User: How does an antibody grip a mostly helical surface where greasy aromatic rings sit among polar and charged side chains? The target is programmed cell death protein 5.

Target sequence: NPTFNVCLTFPYREAEIRNTILAQVLDQAARARLSNLALVKPDKAKAVENYLIQMARFGQLAGKVSEQGLIEILEKVSQQTEKKTTVKFNRRKVLDSDEEDDY

Starting Fv: VH: QVQLVQSGAEMKKPGASVKVSCKASGYTFTDYHIHWVRQAPGQGLEWMGWIEPLLGETNYAQKFQDWVTMTRDTSINTAYMELRLRSDDTAVYYCARDRMESLNPALADWGQGTLVTVSS VL: DIQMTQSPSFLSASVGDRVTITCRASQGISNYLAWYQQKPGKAPKLLIYAADNLERGVPSRFGGSGSGTEFTLTISSLQPEDFATYYCQQTYTAPYTFGPGTKVEIK

In silico complex, binder last:
Amino acid sequence: NPTFNVCLTFPYREAEIRNTILAQVLDQAARARLSNLALVKPDKAKAVENYLIQMARFGQLAGKVSEQGLIEILEKVSQQTEKKTTVKFNRRKVLDSDEEDDY
Amino acid sequence: QVQLVQSGAEMKKPGASVKVSCKASGYTFTDYHIHWVRQAPGQGLEWMGWIEPLLGETNYAQKFQDWVTMTRDTSINTAYMELRLRSDDTAVYYCARDRMESLNPALADWGQGTLVTVSS
Amino acid sequence: DIQMTQSPSFLSASVGDRVTITCRASQGISNYLAWYQQKPGKAPKLLIYAADNLERGVPSRFGGSGSGTEFTLTISSLQPEDFATYYCQQTYTAPYTFGPGTKVEIK
């Protein structure tokens, strides 16, 4: 299925379009985790929301993203951001630091 | 104001590679896909693929799958398209940003284009 | 791949004329259709998205219609600045193919 257009009868406002897409592409546990992340790290949550919306629009999501799938996406985002941030310090091995950034 | 500014014209021989840059400004670079579209002289538009800049994921037209590499550098808001050139790859290469305000994709903002000439 | 065709390939019209350009897809694409205007030496400019929605800043004389496999772009009163080549693009599934273009010349 190249897009999620079967369930994508959209309201006319941008915010309603975003929420409709997110409800279709995240399972309930993933949606809750992302909502909680938005309270603590709103920029990271927004970036991941935009990523998911665009992937849905281009038919790149095979199905709903599970909570574990969301965690993996958040880890990838944190790893790319943390690499840029930590370049100016002596590098430490930080295998799980991305999970603290998520929550 | 959204702007996509591309690198300058290139002249190359078959077998060489070209890397065209597309520097974005006026919006959050990682929020939008960047598409690459080419146009041979006197011909129509041909979609090549897109890159998703947050994680660097790509989707290429099958025709270009073994020939193109799309990358980006989020620290300078720049997307790149690298192509291994054949004699029929002379074209203007465009980057374009998709439209986010609707469900349906559409290419709302375009770079000025980069002419790549391939001559033997 | 979804093939896109356009008709006519070329038309010549006078200022004030109503112009209609047709685009056909080789399979159903719902309303996943965009229209672009391109002037010589310039990048394409988005006119219409989702088959019938006018992009911001585009004059109201431009309109789109259609769904499924057949789409039209209409210019209700052709102006001198509308001399250009017009392309449709399906955005339903990759590769996001363009039509071959329709060149509009002013008599």

Expert: It has to cover the rings while giving their polar neighbours hydrogen-bond partners. Here, structures and binding outcomes all come from computation, with nothing measured. Numbering is sequential along each chain; binder residues carry VH or VL, and the rest are the target's.

Initially, F58 is surrounded by VH H33, VH H35, VH W50, VH D98, VH P105 and VL Y96. CDR-H2 covers Y51, while CDR-H3 reaches I21 and R57.

User: What does VH L54I + VH N59D + VH D98E + VH S102G do?

Expert: It is predicted to bind far worse than the starting design. Originally, VH L54 lies against A47, Y51 and V77, VH N59 grazes Q60, VH D98 meets F58, and the VH S102 backbone hydrogen-bonds to R57. The variant has no reliable modelled placement, so its contacts cannot explain the loss.

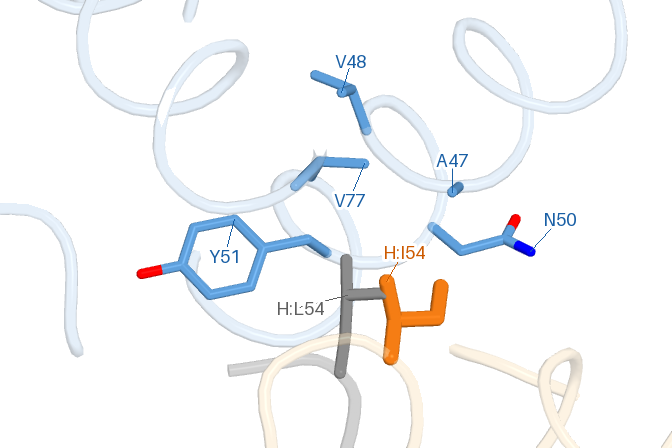
VH L54I near A47, Y51 and V77, with the old side chain gray, the new one orange and target residues blue. Here and below, any dashes link polar atoms that lie close in one sampled model; the text goes by what most predictions agree on, which may be fewer bonds.

User: And VH D31N + VH D98F + VH L103T + VL Y32A?

Expert: This scores below the starting design, which remains the incumbent. The mutations alter VH D31's hydrogen-bonding group at N50, VH D98 beside F58, and VH L103's greasy contact with L8 and I21; VL Y32 has no lasting contact. The new placement is again too uncertain to identify a cause.

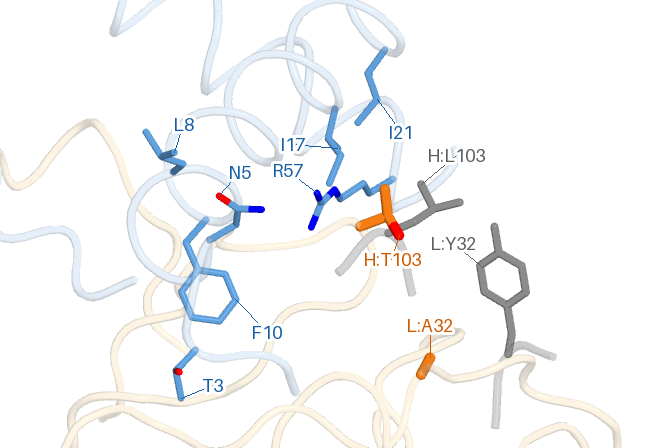
VH L103T + VL Y32A, with L8, I21 and R57.

User: What about VH L103Y + VL Y92W?

Expert: The pair is predicted to bind far better and becomes the incumbent. VH Y103 keeps leucine's contacts with L8 and I21, adds V6 and R57, and hydrogen-bonds to the A56 backbone, while its own backbone bonds to R57. VH W50 loses M55. VL position 92 stays off the target, so tyrosine's combination of ring and hydroxyl is the likelier cause, though it is not tested alone.

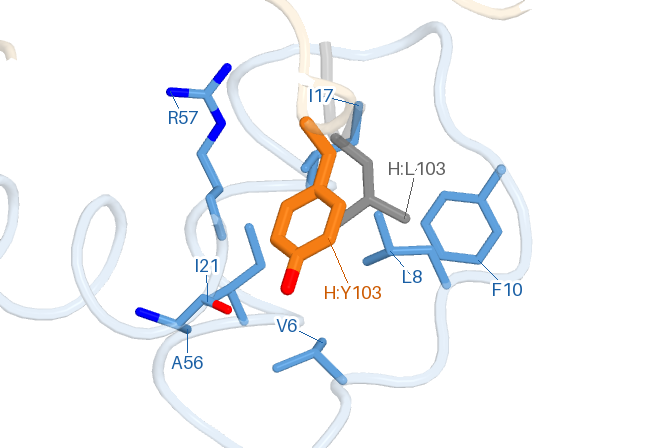
VH L103Y among V6, L8, I21, A56 and R57.

User: How does VH R99N + VL W92R fare?

Expert: It is expected to be a stronger binder, and both mutations carry forward. VH position 99 only brushes R57 before and after, and VL position 92 still makes no stable contact. The binder shifts, and VH W50 regains M55. Removing a positive charge near R57 might help, but the contacts offer little explanation.

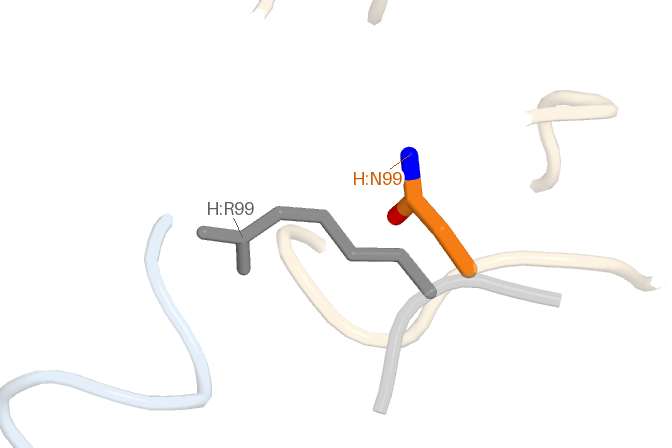
VH R99N, with no target residue close enough to draw.

User: What happens with VH L54F + VH N99R?

Expert: The variant scores far below the incumbent. VH F54 adds V77 to leucine's current contacts with A47 and Y51, the restored arginine just skims R57, and VH W50 loses M55. The ring may be too bulky, or the returning charge unwelcome.

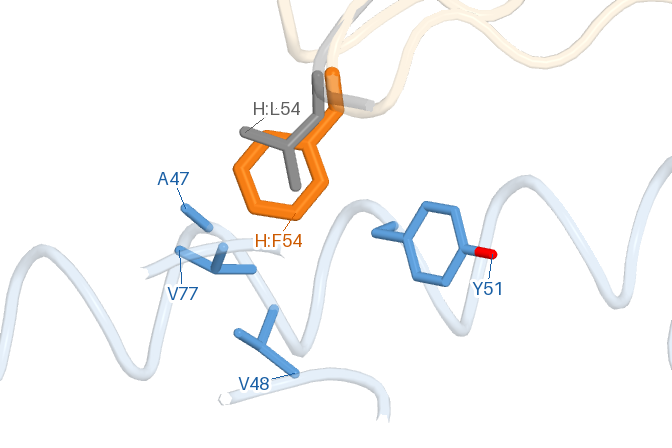
VH L54F beside A47, Y51 and V77.

User: And VH W50S + VH M100L?

Expert: Predicted binding is worse. VH W50 spans M55, F58 and Q60, whereas serine scarcely reaches Q60. VH position 100 merely trades a glancing contact with P11 for ones with Y12 and R13. Losing the large indole beside F58 is the more plausible cost.

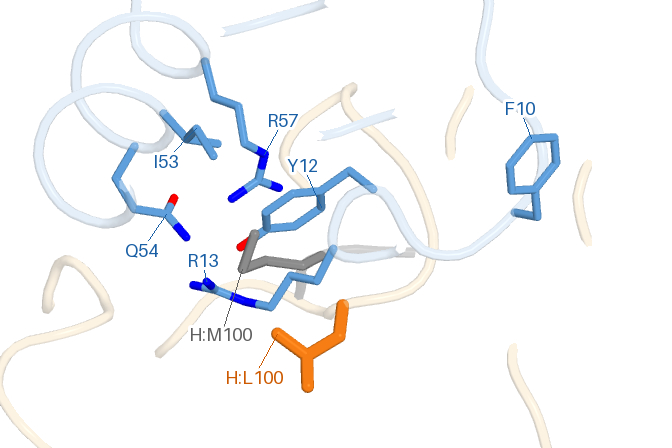
VH M100L near Y12, R13 and R57.

User: What about VH E57P + VH M100E?

Expert: A much weaker binder is expected. Proline touches M55 but gives up VH E57's hydrogen bond and contact with Y51. VH E100 grazes E14 instead of P11. As the binder shifts, VH S102 bonds to E14, and VH Y103 gains I17 but loses I21 and its bonds to A56 and R57. The new contacts apparently cannot replace those anchors.

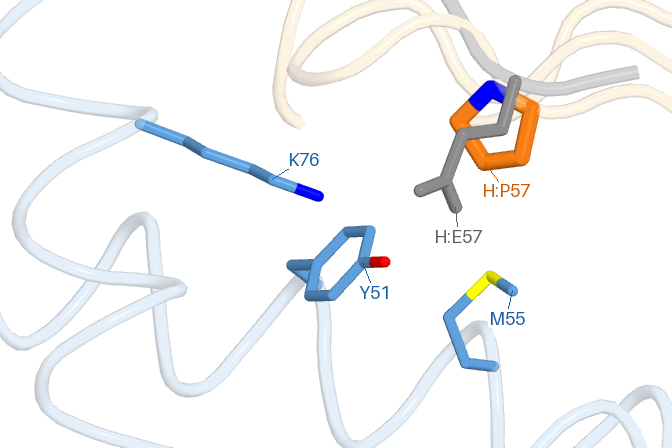
VH E57P with Y51, M55 and K76.

User: How about VH T30I + VH D31S + VH H33F + VH Y103V?

Expert: This combination is predicted to bind worse. VH I30 newly brushes A47, VH S31 keeps N50 but loses a backbone bond to Q54, and VH F33 adds M55 to Q54 and F58. In the shifted complex, VH E57 gains M55 and VH M100 gains R57. VH V103 retains only the backbone bond to R57, so losing tyrosine's reach to I21 and A56 may outweigh those additions.

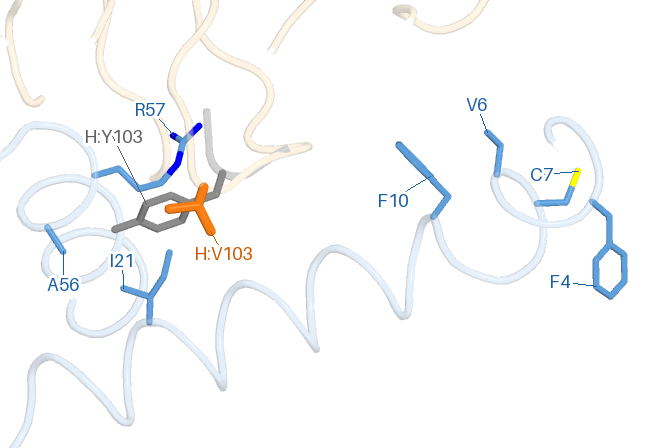
VH Y103V near I21, A56 and R57.

User: What does VH H35V + VH E52I give?

Expert: It scores below the incumbent. Valine no longer reaches F58 as VH H35 does. VH I52 keeps Y51 and adds M55, which VH W50 loses. A gap beside F58 could account for the result, as could losing the glutamate.

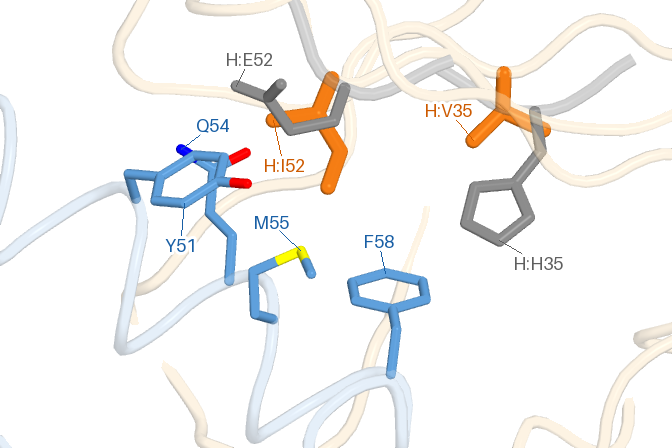
VH E52I + VH H35V, with Y51, M55 and F58.

User: And VH H35M + VH Y103I?

Expert: These are expected to make a weaker binder. Methionine preserves the F58 contact. VH I103 touches L8, I21 and R57 and keeps the backbone bond to R57, but has no hydroxyl for the A56 backbone. That suggests greasy bulk alone cannot replace tyrosine, although the methionine may also cost something.

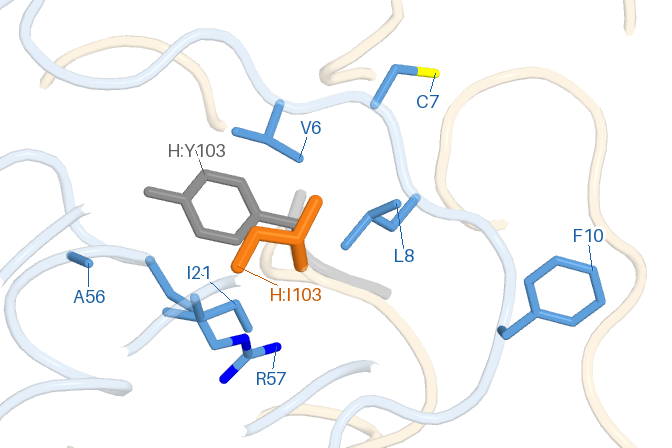
VH Y103I among L8, I21, A56 and R57.

User: What about VH E52R + VL Y96W?

Expert: The variant is predicted to bind much worse. VH R52 adds M55 to Y51, and VL W96 still meets F58. However, the binder moves, with VH W50 losing M55 and VH L54 losing A47. The larger side chains may crowd the interface, and the charge reversal may contribute.

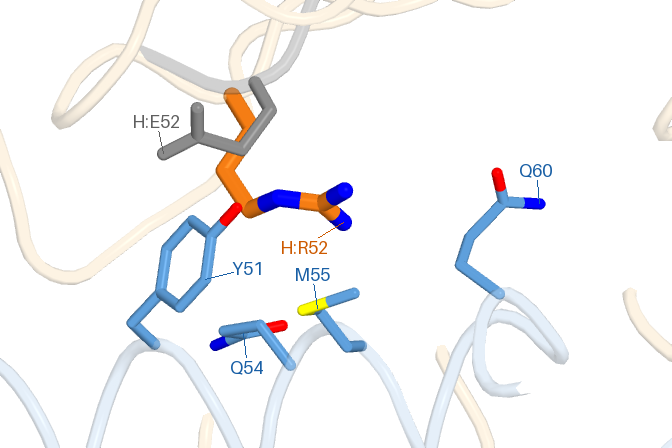
VH E52R near Y51, M55 and Q60.

User: How does VH D31S + VH H33I + VL A94Y + VL Y96F fare?

Expert: It scores above the incumbent and replaces it. VH S31 preserves the bonds to N50 and Q54, VH I33 still lies against Q54 and F58, and VL F96 keeps F58. VL Y94 hydrogen-bonds to the F58 backbone, where alanine had no lasting contact, and M55 passes from VH W50 to VH E52. The added bond and a more hydrophobic lining around F58 plausibly help, but no mutation is isolated.

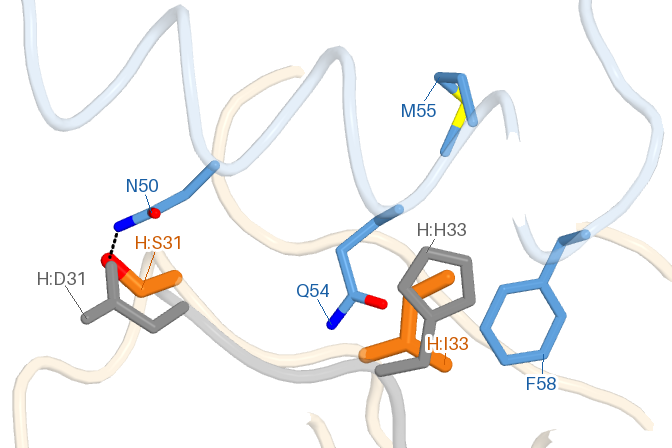
VH D31S + VH H33I, with N50, Q54 and F58.

User: And VH I33F + VH S102N?

Expert: Weaker binding is expected. VH F33 adds M55 to Q54 and F58, while VH N102 keeps serine's backbone bond to R57. The contacts do not explain the decline, though both variants with phenylalanine at VH position 33 fall short.

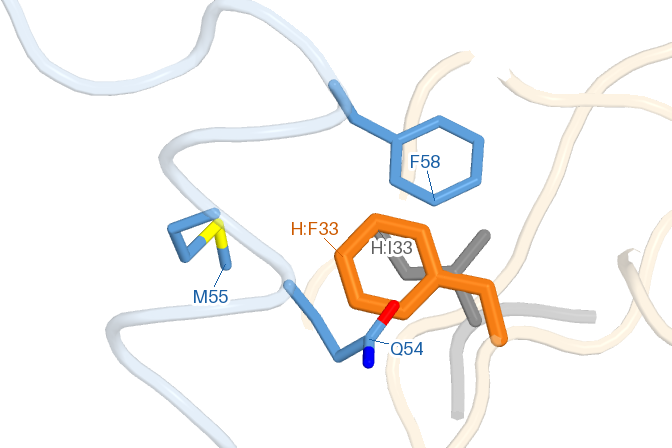
VH I33F beside Q54, M55 and F58.

User: What happens with VH L55I + VH E101P?

Expert: It is predicted to bind worse. VH I55 holds Y51 and K76 but loses V77. VH P101 meets N50 and Q54, where glutamate only grazed F10. The binder shifts, gaining hydrogen bonds from the VH I33 backbone to Q54 and from VH N104 to R57. Yet R57 loses its salt bridge with VH D98 and backbone bond with VH N99, and VH Y103 leaves I21. Proline may be reshaping CDR-H3 unfavourably.

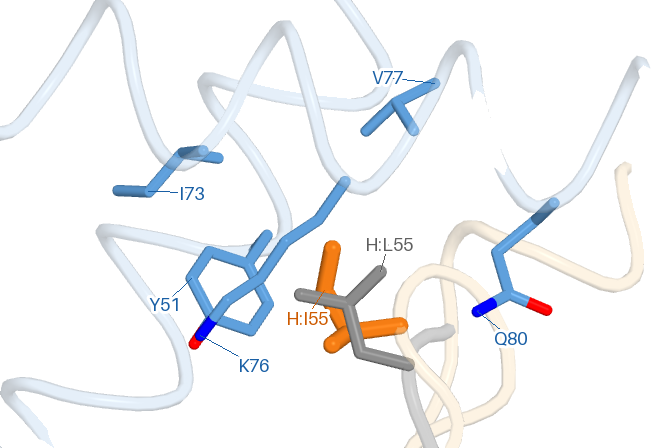
VH L55I with Y51, K76 and V77.

User: What about VH I33L + VH E52V?

Expert: This pair scores far below the incumbent. VH L33 keeps Q54 and F58, while the shorter VH V52 retains Y51 but loses M55. VH S31 also fits less closely against N50. These modest changes do not fully explain so large a drop.

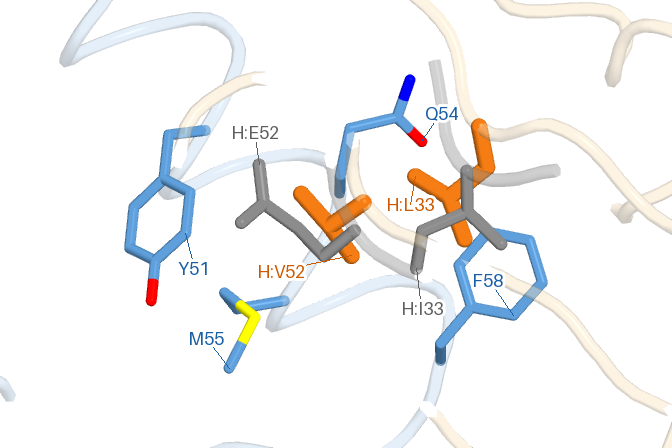
VH I33L + VH E52V, with Y51, Q54, M55 and F58.

User: Which design is best overall?

Expert: The incumbent carrying VH D31S + VH H33I + VH R99N + VH L103Y + VL Y92R + VL A94Y + VL Y96F. It is predicted to bind far better than the start, with a confidently modelled interface.

Final Fv: VH: QVQLVQSGAEMKKPGASVKVSCKASGYTFTSYIIHWVRQAPGQGLEWMGWIEPLLGETNYAQKFQDWVTMTRDTSINTAYMELRLRSDDTAVYYCARDNMESYNPALADWGQGTLVTVSS VL: DIQMTQSPSFLSASVGDRVTITCRASQGISNYLAWYQQKPGKAPKLLIYAADNLERGVPSRFGGSGSGTEFTLTISSLQPEDFATYYCQQTRTYPFTFGPGTKVEIK

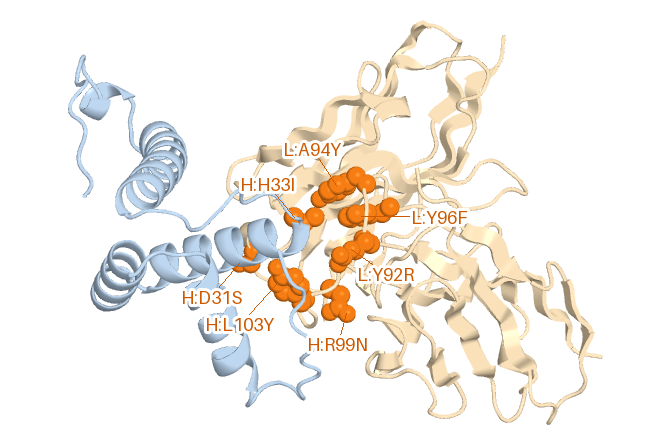
The final complex, with the target pale blue, the binder pale orange and side chains that differ from the start as orange spheres.

User: So what does this target want from a binder?

Expert: The predictions favor a snug, largely hydrophobic enclosure for F58, built from VH I33, VH H35, VH W50, VH P105 and VL F96, with VL Y94 bonding to its backbone. They favor tyrosine at VH position 103, covering I21 and R57 while bonding to A56. R57 pairs with acidic VH D98 and the CDR-H3 backbone. Around Y51, they favor leucines at VH positions 54 and 55 and glutamates at VH positions 52 and 57, while a small hydrogen-bonding side chain at VH position 31 suits N50.

The predictions discourage shrinking VH W50 or VH H35, making VH position 103 aliphatic, replacing VH E52, placing phenylalanine at VH position 33 or 54, and introducing proline at VH position 57 or 101. Because the mutations come in groups, these preferences remain inferences, and gaining a contact is no guarantee of better predicted binding.